The binder covers a patch of helix, loop and strand on a VOC family protein from Eubacteriales, where acidic and hydrophobic side chains lie beside exposed backbone. The structures and binding effects described here may be plausible, but all are computed rather than measured.

Target sequence: MKIKNYMLVVKDLEKSKDFYWKVLGLRTLADMGIHAVLTGGLALQTEGSFKEFTGKEISYHGNDTEIYFEEDVFDSFVEKLYSMEKIEYVHPVMEHSWGQRVVRLYDPDHHIIEVGENMKTVCRRYLDQGMTMEEIAEKMGIPLKAVKAYAR

Starting antibody Fv: VH: QVQLVQSGAEVKKPGASVKLSCKASGFDFTKHAFSWVRQAPGQGLEWMGEIYVSNGFTNYAQKFQGRVTITADTSTSTAYMELSSLRSEDTAVYYCARLEILKTKKKKKRVIFLNYSWGQGTLVTVSS VL: DIQMTQSPSSLSASVGDKVTITCHASQGILKRLAWYQQKPGKAPKPLIYAADELLSGVPSRFSGGGSGADYTLTISSLQPEDFATYYCQQAFVSPYTFGQGTKVEIK

Here is the predicted structure of the unmutated complex.
Amino acid sequence: MKIKNYMLVVKDLEKSKDFYWKVLGLRTLADMGIHAVLTGGLALQTEGSFKEFTGKEISYHGNDTEIYFEEDVFDSFVEKLYSMEKIEYVHPVMEHSWGQRVVRLYDPDHHIIEVGENMKTVCRRYLDQGMTMEEIAEKMGIPLKAVKAYAR
Amino acid sequence: QVQLVQSGAEVKKPGASVKLSCKASGFDFTKHAFSWVRQAPGQGLEWMGEIYVSNGFTNYAQKFQGRVTITADTSTSTAYMELSSLRSEDTAVYYCARLEILKTKKKKKRVIFLNYSWGQGTLVTVSS
Amino acid sequence: DIQMTQSPSSLSASVGDKVTITCHASQGILKRLAWYQQKPGKAPKPLIYAADELLSGVPSRFSGGGSGADYTLTISSLQPEDFATYYCQQAFVSPYTFGQGTKVEIK
């Protein structure tokens, strides 16, 4: 058994395709009218077709799932977001207790998206502050082996 | 006109809790974020935490995690900060601040920037 | 957390002098820097946002600059009413941390 796609139910397929392209850089690989496949393992399904197939009403704003993206050039990404007038934020750019900077935003149908900085960058920042790899492992809540891998 | 009016001075004993209020007027309370910042006598400004009223998101400085709770009441347009297990080191003026969303005027491209507008401050004295 | 370090911690200057205060962030903050003036017994007053944008009603003798991790506040011709403590604050990454302050005394 293999995971092929994580599928999002959307109200407006073209609006969602445009959002994922412009905000997150995900290209459309295929578009079958009621279903679109994006890069990164995401798919979009029209609300009408999903209701027809499942017999269920759709409830947006669930707040019980998120899609996590890792960004290598986090500061540039944030500057891009802050220049866009229609982004709805879950929270502003913040630093988690493990040192990673993240931002969470909504897509057009209020699915939660998290964009976080590369964990190697977080580890590098702690090393530059003079922390030992063992202290970093405790701070970041990850195994020492993972810290050593990030430090390379 | 934006106004943040804070509750009056408090005197507390070590081990007690204090809950401060910040009444907002002159804007839509539900569309803003608020922070609490304290200043011990002769010391600098220390950020404690924030709340986004629209969705209830909170973030706290690590130093205060577990002792501070920030809430908002939309029916009264009031933000609150509760600090528990008070110590003499918690003697300070406590400010509430509204997060201001500001934009530059660079042609059609407006980029978001932030700063604070401040309440008048509330003195909390913790002494035995 | 982003650590903010101001320099100097205090200074004394004469009326008419040019005063420069620096603020260093432990990482880049994309010009999300604010400056506040605080007089004894008063709440902080916003002076500058976005590193170099003056708030309404702030005298033109105040200016800000910098980028990346390093920022300055300049008072071009110090006036008696500029006796105060000045704070920088990064407004990029929550927690929105402050510098330790710079006390400006007029001789």

Binder residues carry H: for the heavy chain or L: for the light chain, and target residues have no prefix. Numbering is sequential along each chain, not by an antibody scheme.

The starting design is the first running best. Its CDR-L1 and CDR-H3 meet the helix bearing Asp75, Glu79 and Tyr82, CDR-H2 covers Val90 to Pro92, and CDR-L3 reaches from that helix to Val93, Met94 and Glu95.

## Candidate 1

Problem: What do H:F57Y, L:L30Y and L:R32H do together?

Solution: Predicted binding is essentially unchanged, so the running best stays. L:Tyr30 adds a hydrogen bond to Asp75, but H:Tyr57 loses packing on Pro92 and Met94. L:His32 gives up the Glu79 salt bridge and rests on Tyr82, while H:Arg110 pairs with Glu79 instead. Gains and losses may cancel.

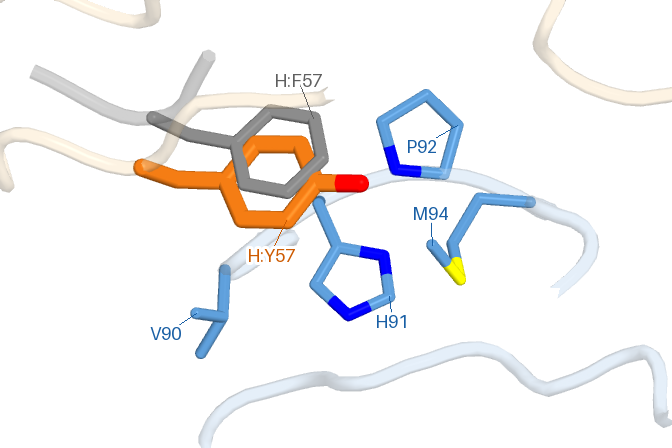
H:F57Y beside His91, Pro92 and Met94, with the old side chain gray, the new one orange and target residues blue. In every panel, a dashed line is a polar contact in that particular model; the text follows the consensus of the predictions, so the two can differ.

## Candidate 2

Problem: How do the larger rings of H:Y52W and H:F113W fare?

Solution: The pair is expected to hurt. H:Trp52 lies against Pro92 as tyrosine did, and H:Trp113 reaches Tyr82, Tyr89 and Pro92, where phenylalanine had no stable contact. These contacts do not explain the decline.

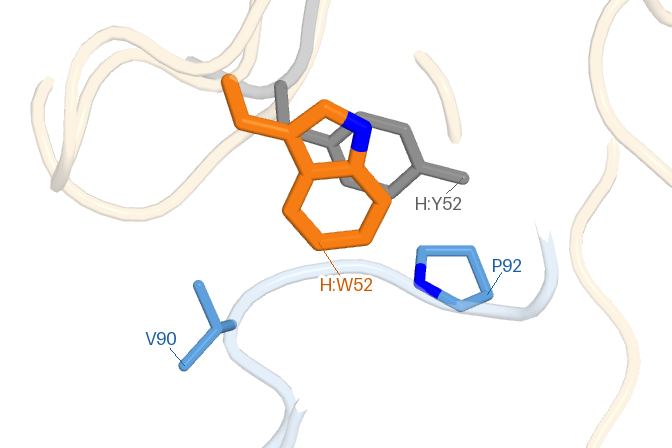
H:Y52W near Val90 and Pro92.

## Candidate 3

Problem: What follows from H:V111I, L:G28Y and L:Y96M?

Solution: Predicted binding is greatly reduced. H:Ile111 loses valine's packing on Tyr82, L:Met96 loses a faint contact with Pro92 and Val93, and L:Tyr28 only grazes Asp75 and Arg101. Extra bulk may fit poorly at H:111, though no mutation is isolated.

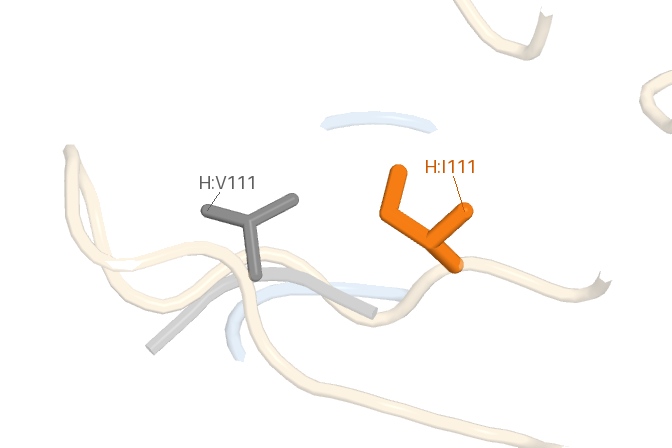
H:V111I, with the old binder laid onto the new pose and no target residue close enough to draw.

## Candidate 4

Problem: What happens with H:F57L in CDR-H2 and L:G28S in CDR-L1?

Solution: The modelled interface deteriorates sharply. H:Leu57 keeps His91 and Met94 but loses Pro92, which H:Leu114 now contacts. L:Ser28, like glycine, makes no lasting contact. Losing either the flat ring or glycine's backbone freedom could be responsible.

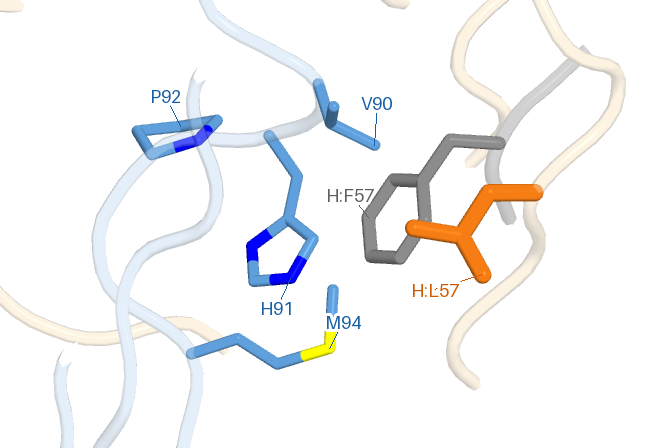
H:F57L with Val90, His91, Pro92 and Met94.

## Candidate 5

Problem: How does the design respond to trimming side chains with H:I112V and L:S94A?

Solution: It is predicted to bind far worse, and cannot be placed reliably on the target. Previously, H:Ile112 packed on Tyr82 and bonded to its backbone, while L:Ser94 paired backbones with Val93 and Glu95. These side chains may help position the main chain for such bonds.

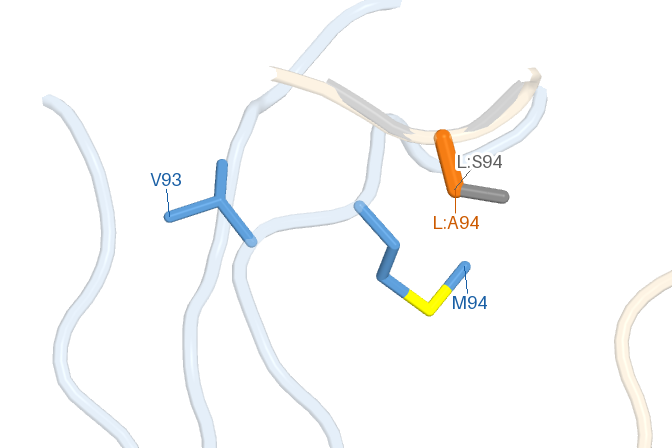
L:S94A next to Val93 and Met94.

## Candidate 6

Problem: What comes of reshaping CDR-L3 with L:A91L, L:F92L and L:V93I?

Solution: The combination is computed to be strongly unfavorable. L:Ile93 keeps valine's contacts and L:Leu91 gains none, but L:Leu92 no longer lies on Asp75 and Val78. The salt bridge from L:Arg32 to Glu79 also disappears, suggesting that a ring at L:92 helps seat the light chain on the helix.

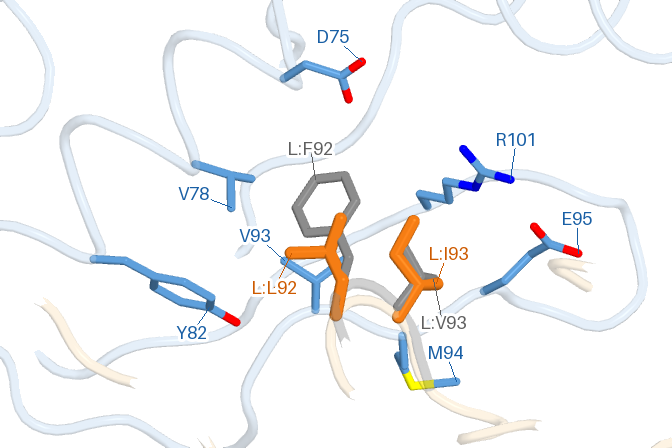
L:V93I and L:F92L among Asp75, Val78, Tyr82, Val93 and Arg101.

## Candidate 7

Problem: What if H:F57Y is paired with L:Y96M?

Solution: Predicted binding is reduced. H:Tyr57 holds His91 and Pro92 but loses Met94, and L:Met96 remains marginal at the interface. Both mutations have appeared before, never alone, so their shares are uncertain.

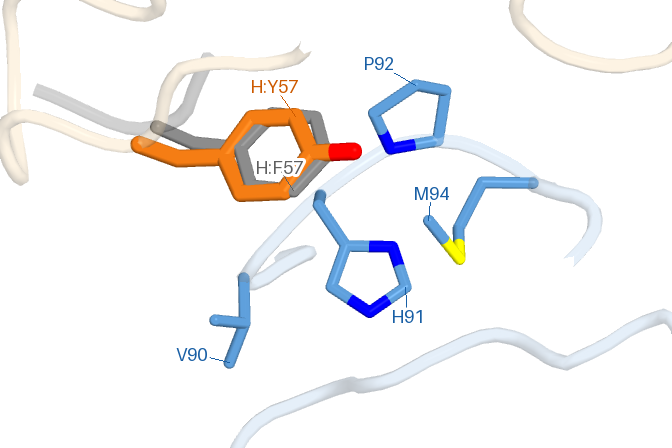
H:F57Y alongside Val90, His91, Pro92 and Met94.

## Candidate 8

Problem: What is the effect of H:K103R, H:F113W and L:F92Y?

Solution: The modelled interface improves, and all three mutations enter the running best. L:Tyr92 keeps the ring's packing on Asp75 and Val78, adds Val93, and hydrogen-bonds to Asp75, whose carboxylate suits a hydroxyl donor. H:Arg103 merely brushes Glu85 and H:Trp113 has no stable contact here, so tyrosine is the likeliest contributor, though it is not tested alone.

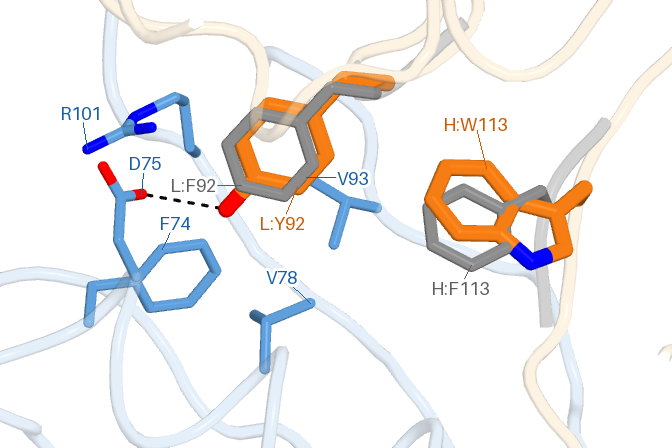
L:F92Y and H:F113W, shown with Phe74, Asp75, Val78, Val93 and Arg101.

## Candidate 9

Problem: Where do H:R110L and L:Y92H take the new running best?

Solution: They are expected to hurt considerably. The smaller L:His92 loses the Asp75 hydrogen bond and tyrosine's packing, and H:Leu110 loses slight contacts with Tyr82 and Glu85. L:Leu30 also leaves Glu79, perhaps because the light chain shifts.

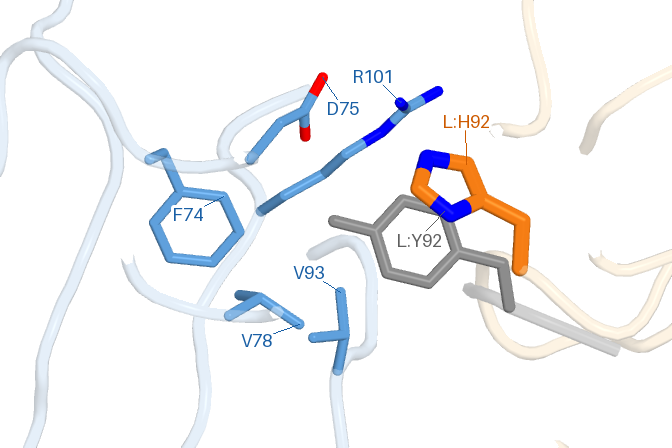
L:Y92H near Asp75, Val78 and Val93.

## Candidate 10

Problem: How do H:N55Y and H:N59Y fare with the reversion L:Y92F?

Solution: Predicted binding is much reduced, with no dependable model of the complex. The mutations remove the hydroxyl facing Asp75 and replace H:Asn55, which bonded to the Val90 backbone. Since the starting design accommodates L:Phe92, crowding in CDR-H2 plausibly contributes.

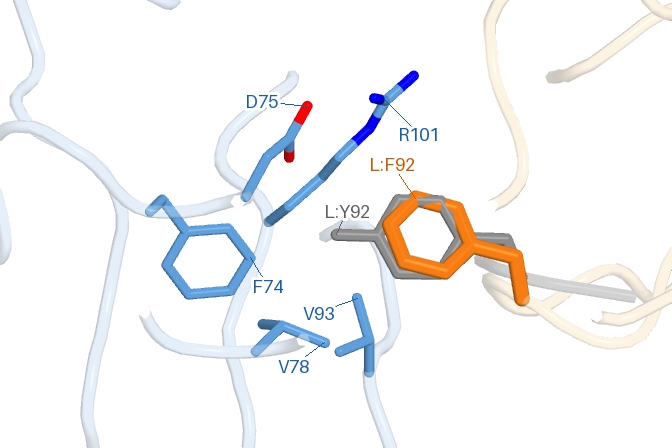
L:Y92F beside Asp75, Val78 and Val93.

## Candidate 11

Problem: What do L:R32Q, L:Y92I and L:P95S bring?

Solution: This candidate is predicted to bind much worse. Neutral L:Gln32 rests on Tyr82 and cannot replace the Glu79 salt bridge, while L:Ile92 loses Asp75 and only skims Val78, Tyr82 and Val93. L:95 has no steady contact either way, although proline may shape the loop.

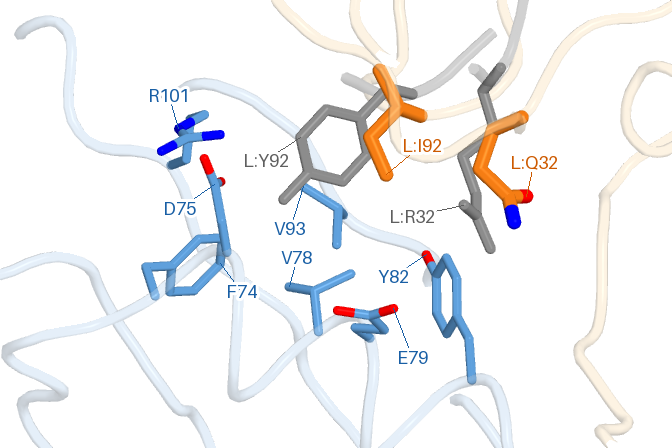
L:Y92I and L:R32Q with Asp75, Val78, Glu79, Tyr82 and Val93.

## Candidate 12

Problem: What results from altering charge through H:R110V and L:V93D?

Solution: The pair is computed to be highly unfavorable, and the binder's placement becomes uncertain. H:Arg110 was peripheral, whereas L:Val93 nestled against Val93, Met94, Glu95 and Arg101. Burying a carboxylate there, near Glu95, is probably costly despite the nearby arginine.

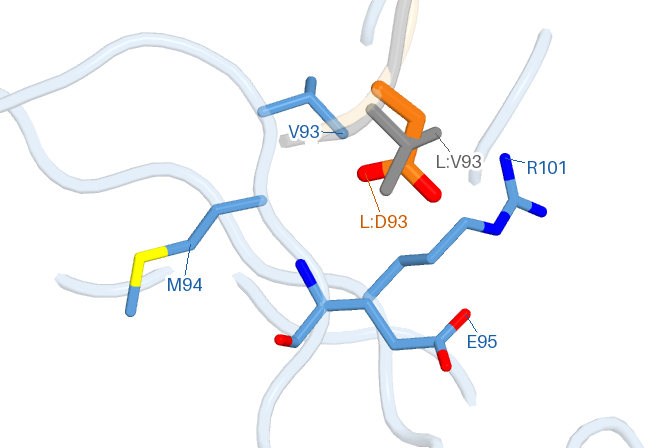
L:V93D amid Val93, Met94, Glu95 and Arg101.

## Candidate 13

Problem: How does CDR-H3 respond to H:I101E and H:V111A?

Solution: Predicted binding is improved, and both mutations are carried forward. Where valine only grazed Tyr82 in the running best, H:Ala111 packs against it and forms a backbone-to-backbone hydrogen bond. H:Glu101 scarcely reaches Tyr89, but H:Arg103 now bonds to the backbone of Tyr82 and Met84, and H:Arg110 rests on Ser83. Either mutation may let the loop settle closer.

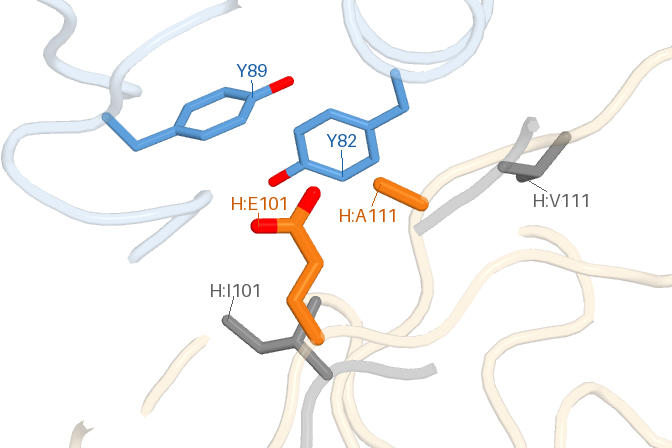
H:V111A and H:I101E with Tyr82 and Tyr89.

## Candidate 14

Problem: What happens on adding H:E101R, L:Q27W and L:Y92N?

Solution: The modelled interface deteriorates. L:Asn92 loses tyrosine's hydrogen bond and packing, and L:Trp27 trades a hydrogen bond to Arg101 for contact with Arg125. H:Arg101 bonds to the backbone of Tyr82 and Met84, but H:Arg103 loses Met84 and H:Ala111 loses its Tyr82 bond, so the new bonds may just replace old ones.

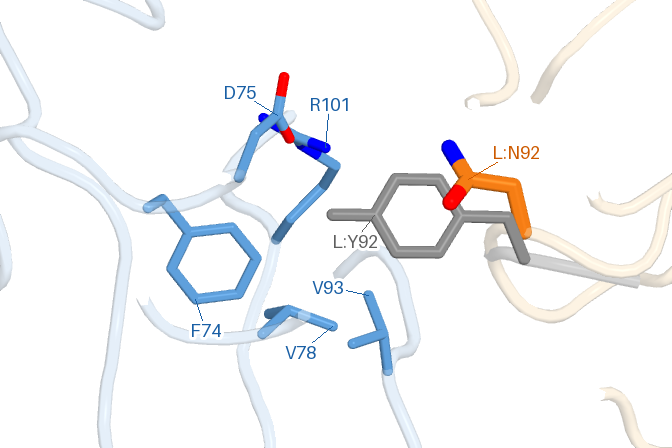
L:Y92N near Asp75, Val78, Val93 and Arg101.

## Candidate 15

Problem: What do H:N55L and the reversion H:W113F do?

Solution: They are expected to hurt. H:Leu55 contacts Asn63 and Val90, but its side chain cannot hydrogen-bond to the Val90 backbone. H:Trp113 by now packs on Tyr82, Tyr89 and Pro92, and phenylalanine keeps those partners. The lost bond is thus a plausible cause, though the smaller ring may also matter.

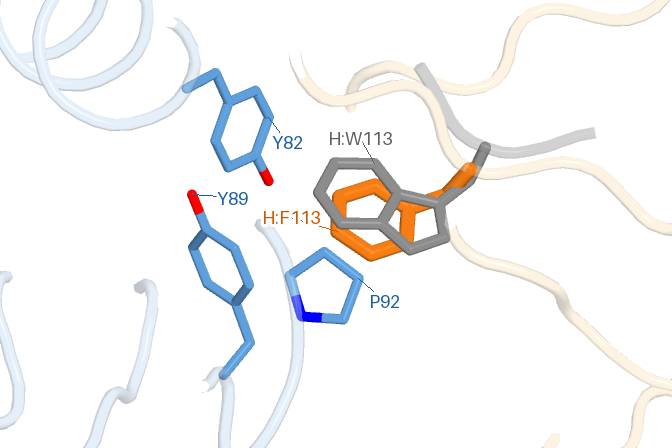
H:W113F beside Tyr82, Tyr89 and Pro92.

## What the target wants

The overall best is candidate 13, which is predicted to bind far better than the start. It carries H:I101E, H:K103R, H:V111A, H:F113W and L:F92Y.

Final sequence: VH: QVQLVQSGAEVKKPGASVKLSCKASGFDFTKHAFSWVRQAPGQGLEWMGEIYVSNGFTNYAQKFQGRVTITADTSTSTAYMELSSLRSEDTAVYYCARLEELRTKKKKKRAIWLNYSWGQGTLVTVSS VL: DIQMTQSPSSLSASVGDKVTITCHASQGILKRLAWYQQKPGKAPKPLIYAADELLSGVPSRFSGGGSGADYTLTISSLQPEDFATYYCQQAYVSPYTFGQGTKVEIK

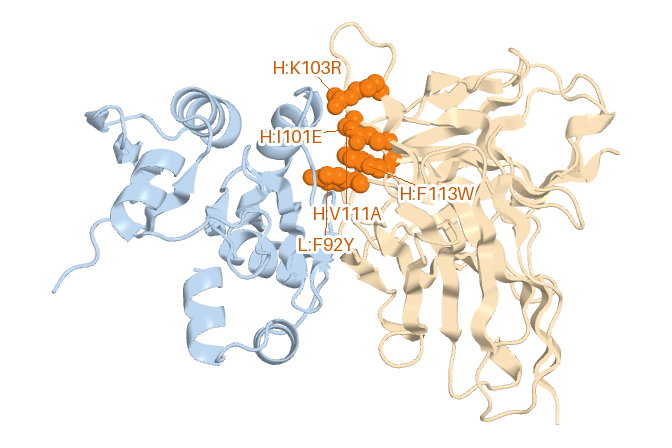
The whole final complex, with the target pale blue, the binder pale orange and side chains that differ from the start as orange spheres.

Because mutations always come in groups, preferences at single positions are inferences. On the helix, the predictions favor tyrosine at L:92, with a ring for Val78 and Val93 and a hydroxyl for Asp75, and arginines at L:32 and H:110 to pair with Glu79. Around Tyr82, they favor a small residue at H:111, a long hydrogen-bond donor at H:103 and an aromatic ring at H:113.

From Val90 to Glu95, they favor keeping the starting contacts: the amide of H:Asn55, the rings of H:Tyr52 and H:Phe57, the compact hydrophobic L:Val93 and the backbone pairing of L:Ser94.

They disfavor designs that shrink L:92, put a negative charge at L:93 or replace H:Asn55 with a bulkier, less polar residue. Extra packing alone does not ensure better predicted binding, especially when it comes at the cost of a hydrogen bond or salt bridge.